Biochemist: What are we starting from, and how does it sit?

The target, a DUF190 domain-containing protein from Mesorhizobium: MVLIEILLPLNDNLGNPFPREVYKHLQEQLTEKFGGVTAYTRSPASGTWNDEAGATRHDEVVLFEIMAETLDAAFWQTLKGKLADQFEQDDVIVRATEITCL

The starting nanobody: EVQLVESGGGVVQPGGSLRLSCAASGFTFSDYNMSWVRQAPGKGPEWVSRITGFLIIPYYADSVKGRFTISRDNSKNTLYLQMNSLRPEDTALYYCARWVREENAYDSSSQGTLVTVSS

Computed backbone of the complex, before any changes:
């Protein structure tokens, strides 16, 4: 099995949160294809390297977790590109890890 | 043939509201991000708002944020702009346009509908 993780921004490039319906739409699309998708807000550790200003950026992300029996790399590369376009990002992290479900 | 036809412009008092519509045909509407652009008399084009096709994510220029709401109905191939709390500076020709990210440009636009905000 593979665990697919998608990391999406919580906020736009101006610091405003995206509407919650955005993540609901994505969850619905992925659930239709894979049967089950978990989405939740993930805060990275606040251990950003000390900059001289002491400012902490908004580093929160929305994490989608999908378990699939096999990795369809072409599908995920296509989706990664569509997500980058939708969120006006240069890139979107989509990563896959081999897992064993107990 | 890509066609974009807008409607809903007119004359309104300051503080009033208007709703613009843009009917799309000749392409798969849901595949494309769409924008509203305005051009005031004697000025260049100004981007107003954009909405994405896949996840329906709205984006706004600072000048209209909180007053205007972009939306789309992919089942009707129609783009909307709800304009509230209109001001005289919102007076412009409003048109819709199709965004092509790979070209970083609009490749099609409507002819425009005039919005006039005056007492």
């Amino acid at each position: 099995m593979v665990l697919i993780e998608i990391l999406l921004p919580l906020n736009d490039n101006l610091g405003n949160p995206f509407p919650r319906e955005v993540y609901k739409h994505l969850q619905e699309q992925l659930t239709e294809k894979f049967g089950g998708v978990t989405a939740y807000t993930r805060s990275p550790a606040s251990g950003t390297w000390n900059d001289e200003a002491g400012a902490t950026r908004h580093d929160e992300v929305v994490l989608f977790e999908i378990m699939a029996e096999t990795l369809d790399a072409a599908f995920w590369q296509t989706l990664k590109g569509k997500l980058a376009d939708q969120f006006e990002q240069d890139d979107v992290i989509v990563r896959a890890t081999e897992i064993t479900c107990l | 043939e890509v066609q974009l036809v807008e409607s809903g412009g007119g004359v309104v008092q300051p503080g009033g509201s208007l709703r613009l519509s843009c009917a799309a045909s000749g392409f798969t509407f849901s595949d494309y991000n769409m924008s509203w652009v305005r051009q005031a008399p004697g000025k260049g084009p100004e981007w107003v708002s954009r909405i994405t096709g896949f996840l329906i994510i709205p984006y706004y220029a600072d000048s209209v944020k909180g007053r205007f709401t972009i939306s789309r109905d992919n089942s009707k191939n129609t783009l909307y702009l709800q304009m509230n709390s209109l001001r005289p500076e919102d007076t412009a020709l409003y048109y819709c346009a199709r965004w092509v990210r790979e070209e970083n440009a609009y490749d099609s636009s409507s002819q425009g509908t005039l919005v006039t905000v005056s007492s």

Structural biologist: Every structure and outcome here is predicted, and none is measured. Numbering runs sequentially along each chain, without an antibody scheme. The binder's F54, L55 and I57 cover a largely helical patch that includes target V22, L26, L79 and Q86. Binder R50 and R101 form salt bridges with target E88 and D85, respectively. This is our first template, meaning the best design so far.

Biochemist: What does the first step, R to Y at position 101, do?

Structural biologist: It is predicted to be strongly deleterious. Arginine lies against target D85 and pairs with its charge, whereas the tyrosine variant has no reliable pose. Losing that charge pair is a plausible cause.

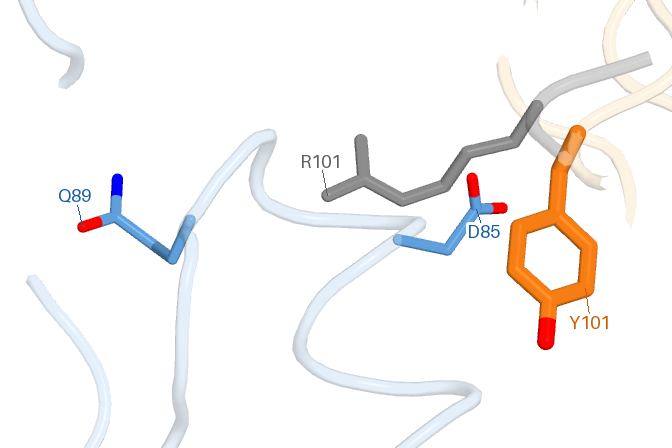
R to Y at position 101, overlaid on the earlier pose, with the old side chain gray, the new one orange and target D85 and Q89 blue. Dashes in these pictures mark polar contacts in a single prediction; the description keeps to bonds found in a majority of the models.

Biochemist: And Y to V at position 59?

Structural biologist: That too is predicted to be strongly deleterious. Tyrosine touches target F18 and E88 and hydrogen-bonds to the Q86 backbone. With valine the binder cannot be placed confidently, suggesting that this template depends on those contacts.

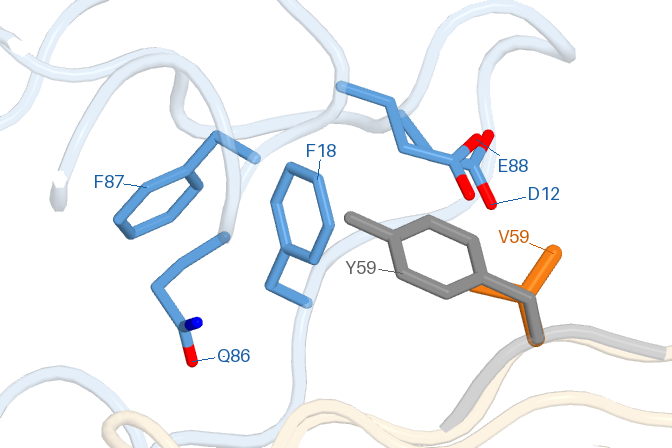
Y to V at position 59, overlaid on the earlier pose near target F18, Q86 and E88.

Biochemist: What about F to Y at position 54?

Structural biologist: This substitution is predicted to be beneficial and enters the template. The ring stays against target Q29, L79 and K82, trades L26 and Q86 for L83, and gains a hydrogen bond to Q29. A hydroxyl seems suited to this polar rim of a hydrophobic patch. However, the pose shifts and binder N33 changes its hydrogen bonds, so the gain may not be local.

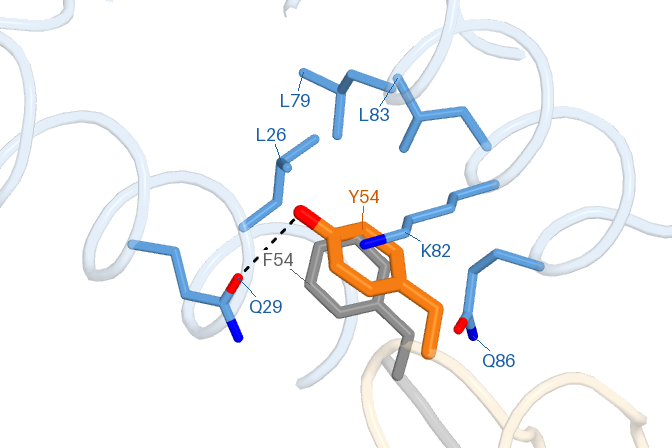
F to Y at position 54, among target Q29, L79, K82 and L83.

Biochemist: How does I to L at position 57 fare?

Structural biologist: The prediction is strongly deleterious. Isoleucine meets target E21, V22 and H25, while leucine keeps V22 and H25. Moving the branch point may alter the fit, but the contacts hardly explain so large a drop.

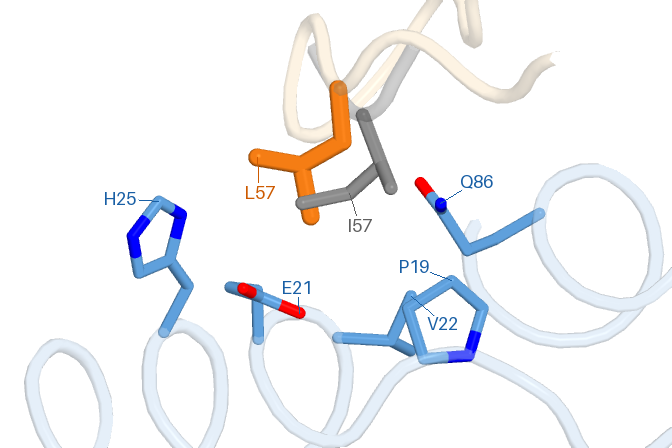
I to L at position 57, beside target E21, V22 and H25.

Biochemist: And R to S at position 50?

Structural biologist: It is predicted to be deleterious. Serine is short and uncharged, and has no lasting contact to replace the salt bridge to target E88. Binder W47 picks up target L14 and N16, apparently without making up the loss.

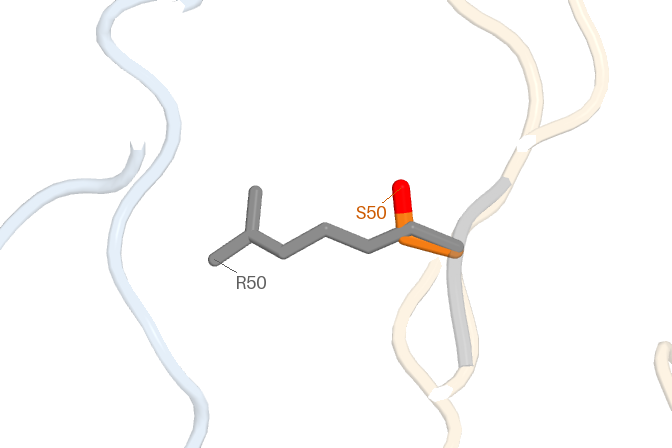
R to S at position 50, with the old binder overlaid on the new pose.

Biochemist: What happens with I to F at position 57?

Structural biologist: That step is predicted to be neutral, so isoleucine stays. The ring keeps target E21 and V22 but lets go of H25, and binder Y54 and L55 lose some packing. There seems to be room for an aromatic group, though this one brings no net gain.

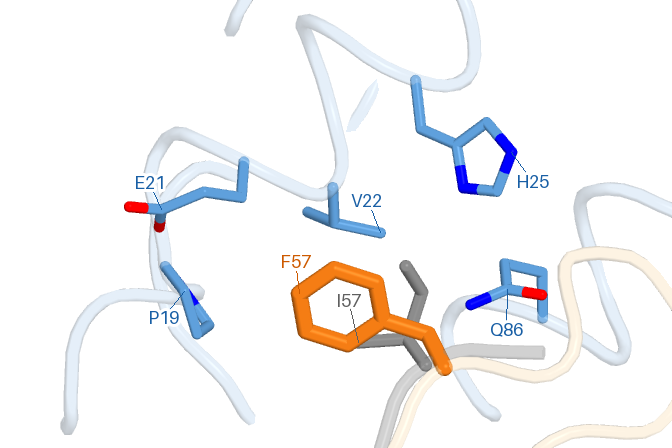
I to F at position 57, with target E21, V22 and H25.

Biochemist: What about Y to F at position 59?

Structural biologist: It is predicted to be strongly deleterious. In this template tyrosine rests on target F18 and P19, and removing its hydroxyl leaves no convincing pose. It has no hydrogen bond to the target here, so the contacts leave this unexplained.

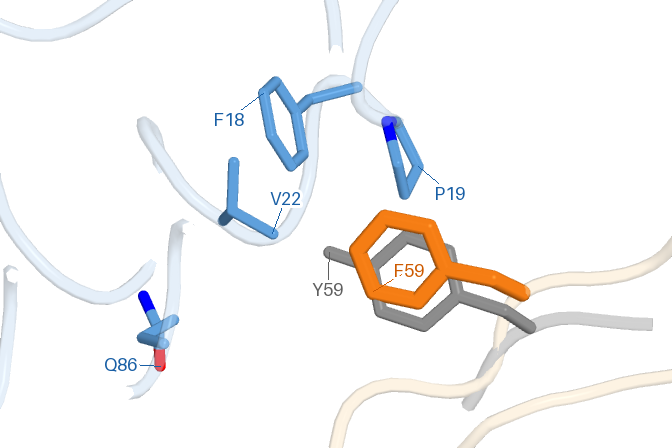
Y to F at position 59, near target F18 and P19.

Biochemist: And Y to H at position 59?

Structural biologist: Again the prediction is strongly deleterious, and the binder's placement is uncertain. Perhaps this template needs tyrosine's particular fit against target F18 and P19, since neither alternative ring stands in for it.

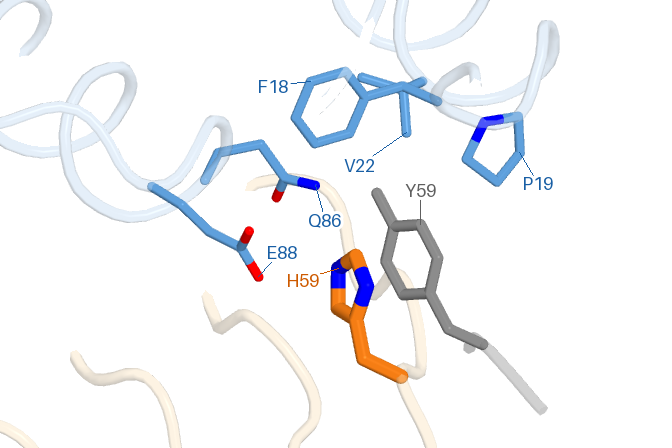
Y to H at position 59, near target F18, P19 and E88.

Biochemist: What does N to L at position 104 do?

Structural biologist: Leucine is predicted to be beneficial and is carried forward. Asparagine has no consistent partner, whereas leucine lies against target Q89 and D90, presumably using the carbon portions of those polar residues. Binder W99 also gains packing and a hydrogen bond with target D85, and binder L55 reaches target H25, although binder N33 loses its bond to target E88. The broader interface probably accounts for the gain.

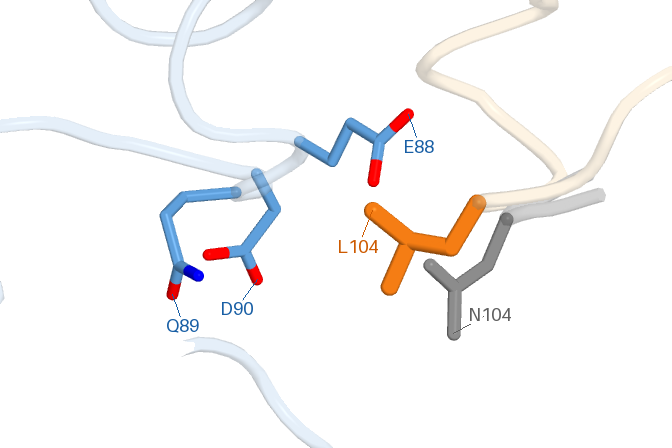
N to L at position 104, beside target E88, Q89 and D90.

Biochemist: And next door, A to S at position 105?

Structural biologist: It is predicted to be neutral, and the template keeps alanine. Neither side chain engages the target steadily, which fits the lack of change.

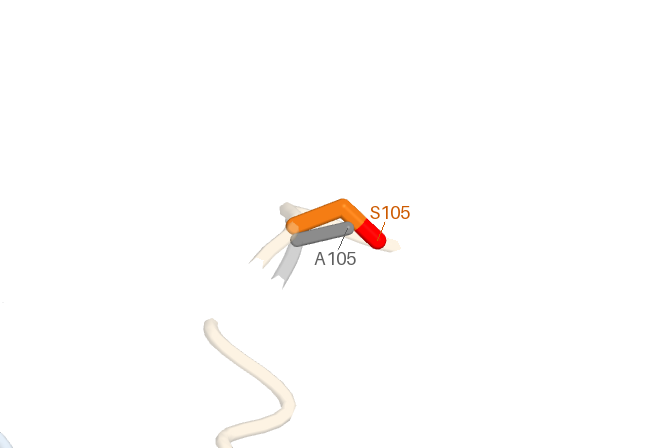
A to S at position 105, with no target residue close enough to draw.

Biochemist: How about N to I at position 33?

Structural biologist: A strongly deleterious effect is predicted. Asparagine hydrogen-bonds to the backbone of target D85. Isoleucine's branched hydrocarbon side chain cannot do that, which may be why no dependable pose emerges.

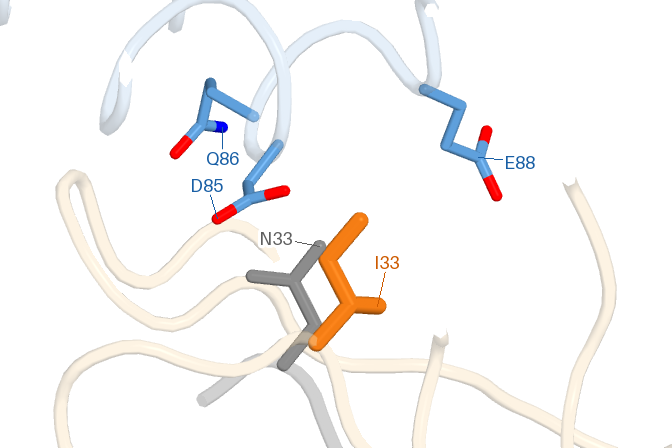
N to I at position 33, near target D85, Q86 and E88.

Biochemist: What does Y to V at position 59 do on the current template?

Structural biologist: This time it is predicted to be neutral, and tyrosine stays. Either residue touches target P19. With valine, binder I57 also reaches P19, while binder R50 loses its packing against target E88. The same substitution is very costly in the starting design, so the contacts gained since may have eased the dependence on position 59.

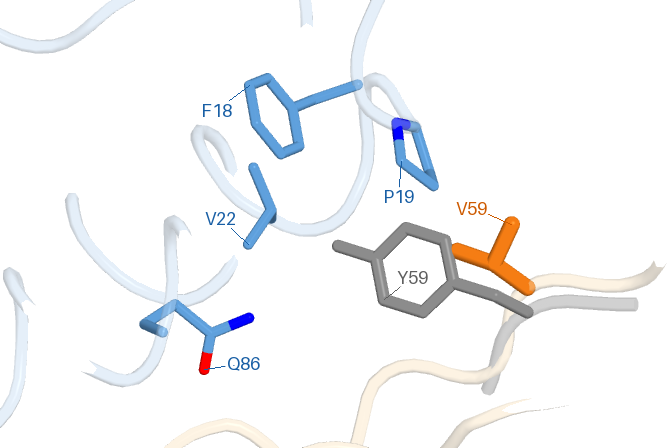
Y to V at position 59, with target F18, P19 and V22.

Biochemist: And the reversal, Y to F at position 54?

Structural biologist: Also predicted to be neutral, leaving the template unchanged. Phenylalanine keeps target L79, K82 and L83 but gives up L26 and Q29, including the hydrogen bond. In this background, the ring appears to matter more than the hydroxyl.

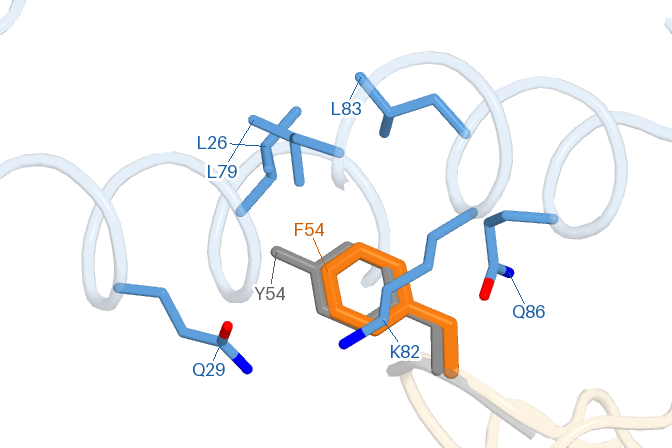
Y to F at position 54, among target L26, Q29, L79, K82 and L83.

Biochemist: What about I to H at position 57?

Structural biologist: Histidine is predicted to be beneficial and joins the template. It keeps target V22 and exchanges E21 and H25 for P19. Flat rings often sit well against proline, which may help here. Phenylalanine does not make that contact, though it is assessed on an earlier template.

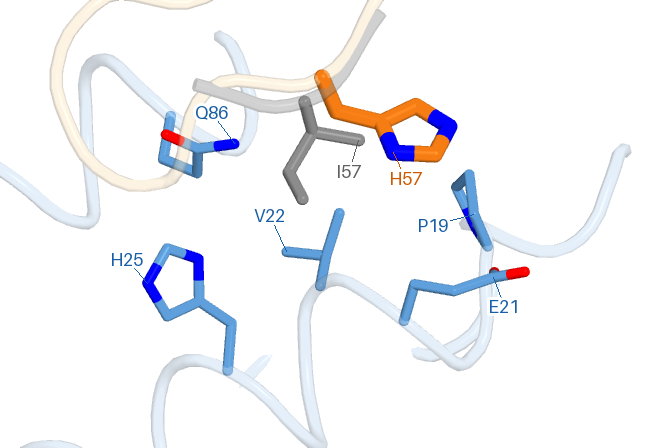
I to H at position 57, beside target P19, E21, V22 and H25.

Biochemist: How does N to T at position 33 fare?

Structural biologist: It is predicted to be strongly deleterious. Threonine still hydrogen-bonds to target D85, but asparagine's bond to that residue's backbone is replaced by a different arrangement. Binder W99 loses its bond to D85, binder R50 loses packing on target E88, and binder R101 switches its backbone partner from target G81 to D90. The shorter, branched side chain seems to unsettle the surrounding polar network.

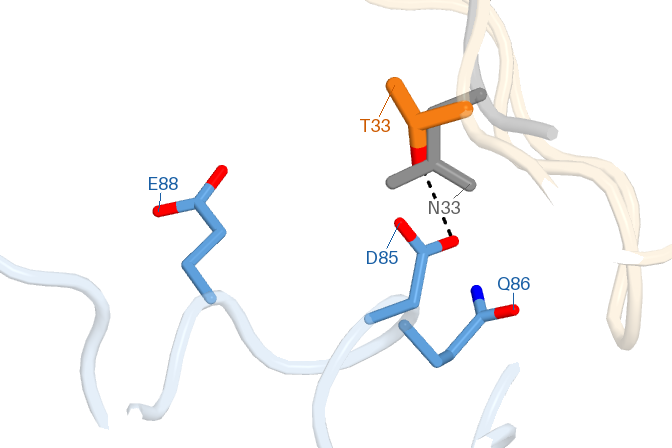
N to T at position 33, near target D85, Q86 and E88.

Biochemist: And Y to P at position 54?

Structural biologist: Proline is predicted to be strongly deleterious, with no trustworthy pose. It removes the aromatic ring lying against target Q29, L79, K82 and L83, and it restricts the loop's backbone. Either could be responsible.

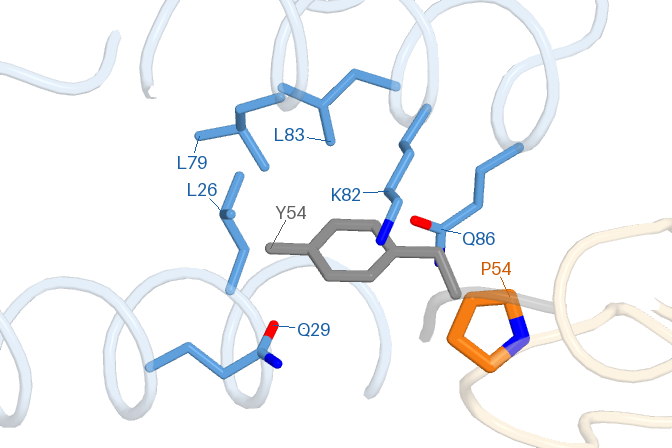
Y to P at position 54, among target Q29, L79, K82 and L83.

Biochemist: Which design comes out best overall?

Structural biologist: The one carrying F to Y at position 54, N to L at position 104 and I to H at position 57. It is predicted to be far better than the start, with a confidently modelled interface.

Its sequence: EVQLVESGGGVVQPGGSLRLSCAASGFTFSDYNMSWVRQAPGKGPEWVSRITGYLIHPYYADSVKGRFTISRDNSKNTLYLQMNSLRPEDTALYYCARWVREELAYDSSSQGTLVTVSS

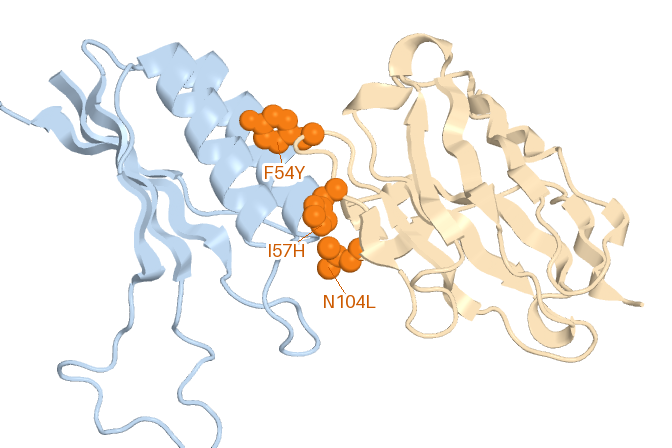
The final complex, with the target pale blue, the binder pale orange and side chains that differ from the start as orange spheres.

Biochemist: So what does this target want from a binder?

Structural biologist: The predictions favor packing on the helices beside a precise polar network. For packing, they favor an aromatic ring at binder position 54 against target L79, K82 and L83, histidine at 57 against target P19 and V22, and leucine at 104 against target Q89 and D90. For the network, they favor asparagine at 33 for the backbone of target D85, and arginines at 50 and 101 for the charges of target E88 and D85. Binder T52, L55, W99 and Y106 also make contacts, though no substitution tests them.

The predictions argue against removing either arginine, and against isoleucine or threonine at 33, proline at 54 and leucine at 57. Tyrosine is the safest choice at 59, where tolerance appears to depend on the rest of the interface.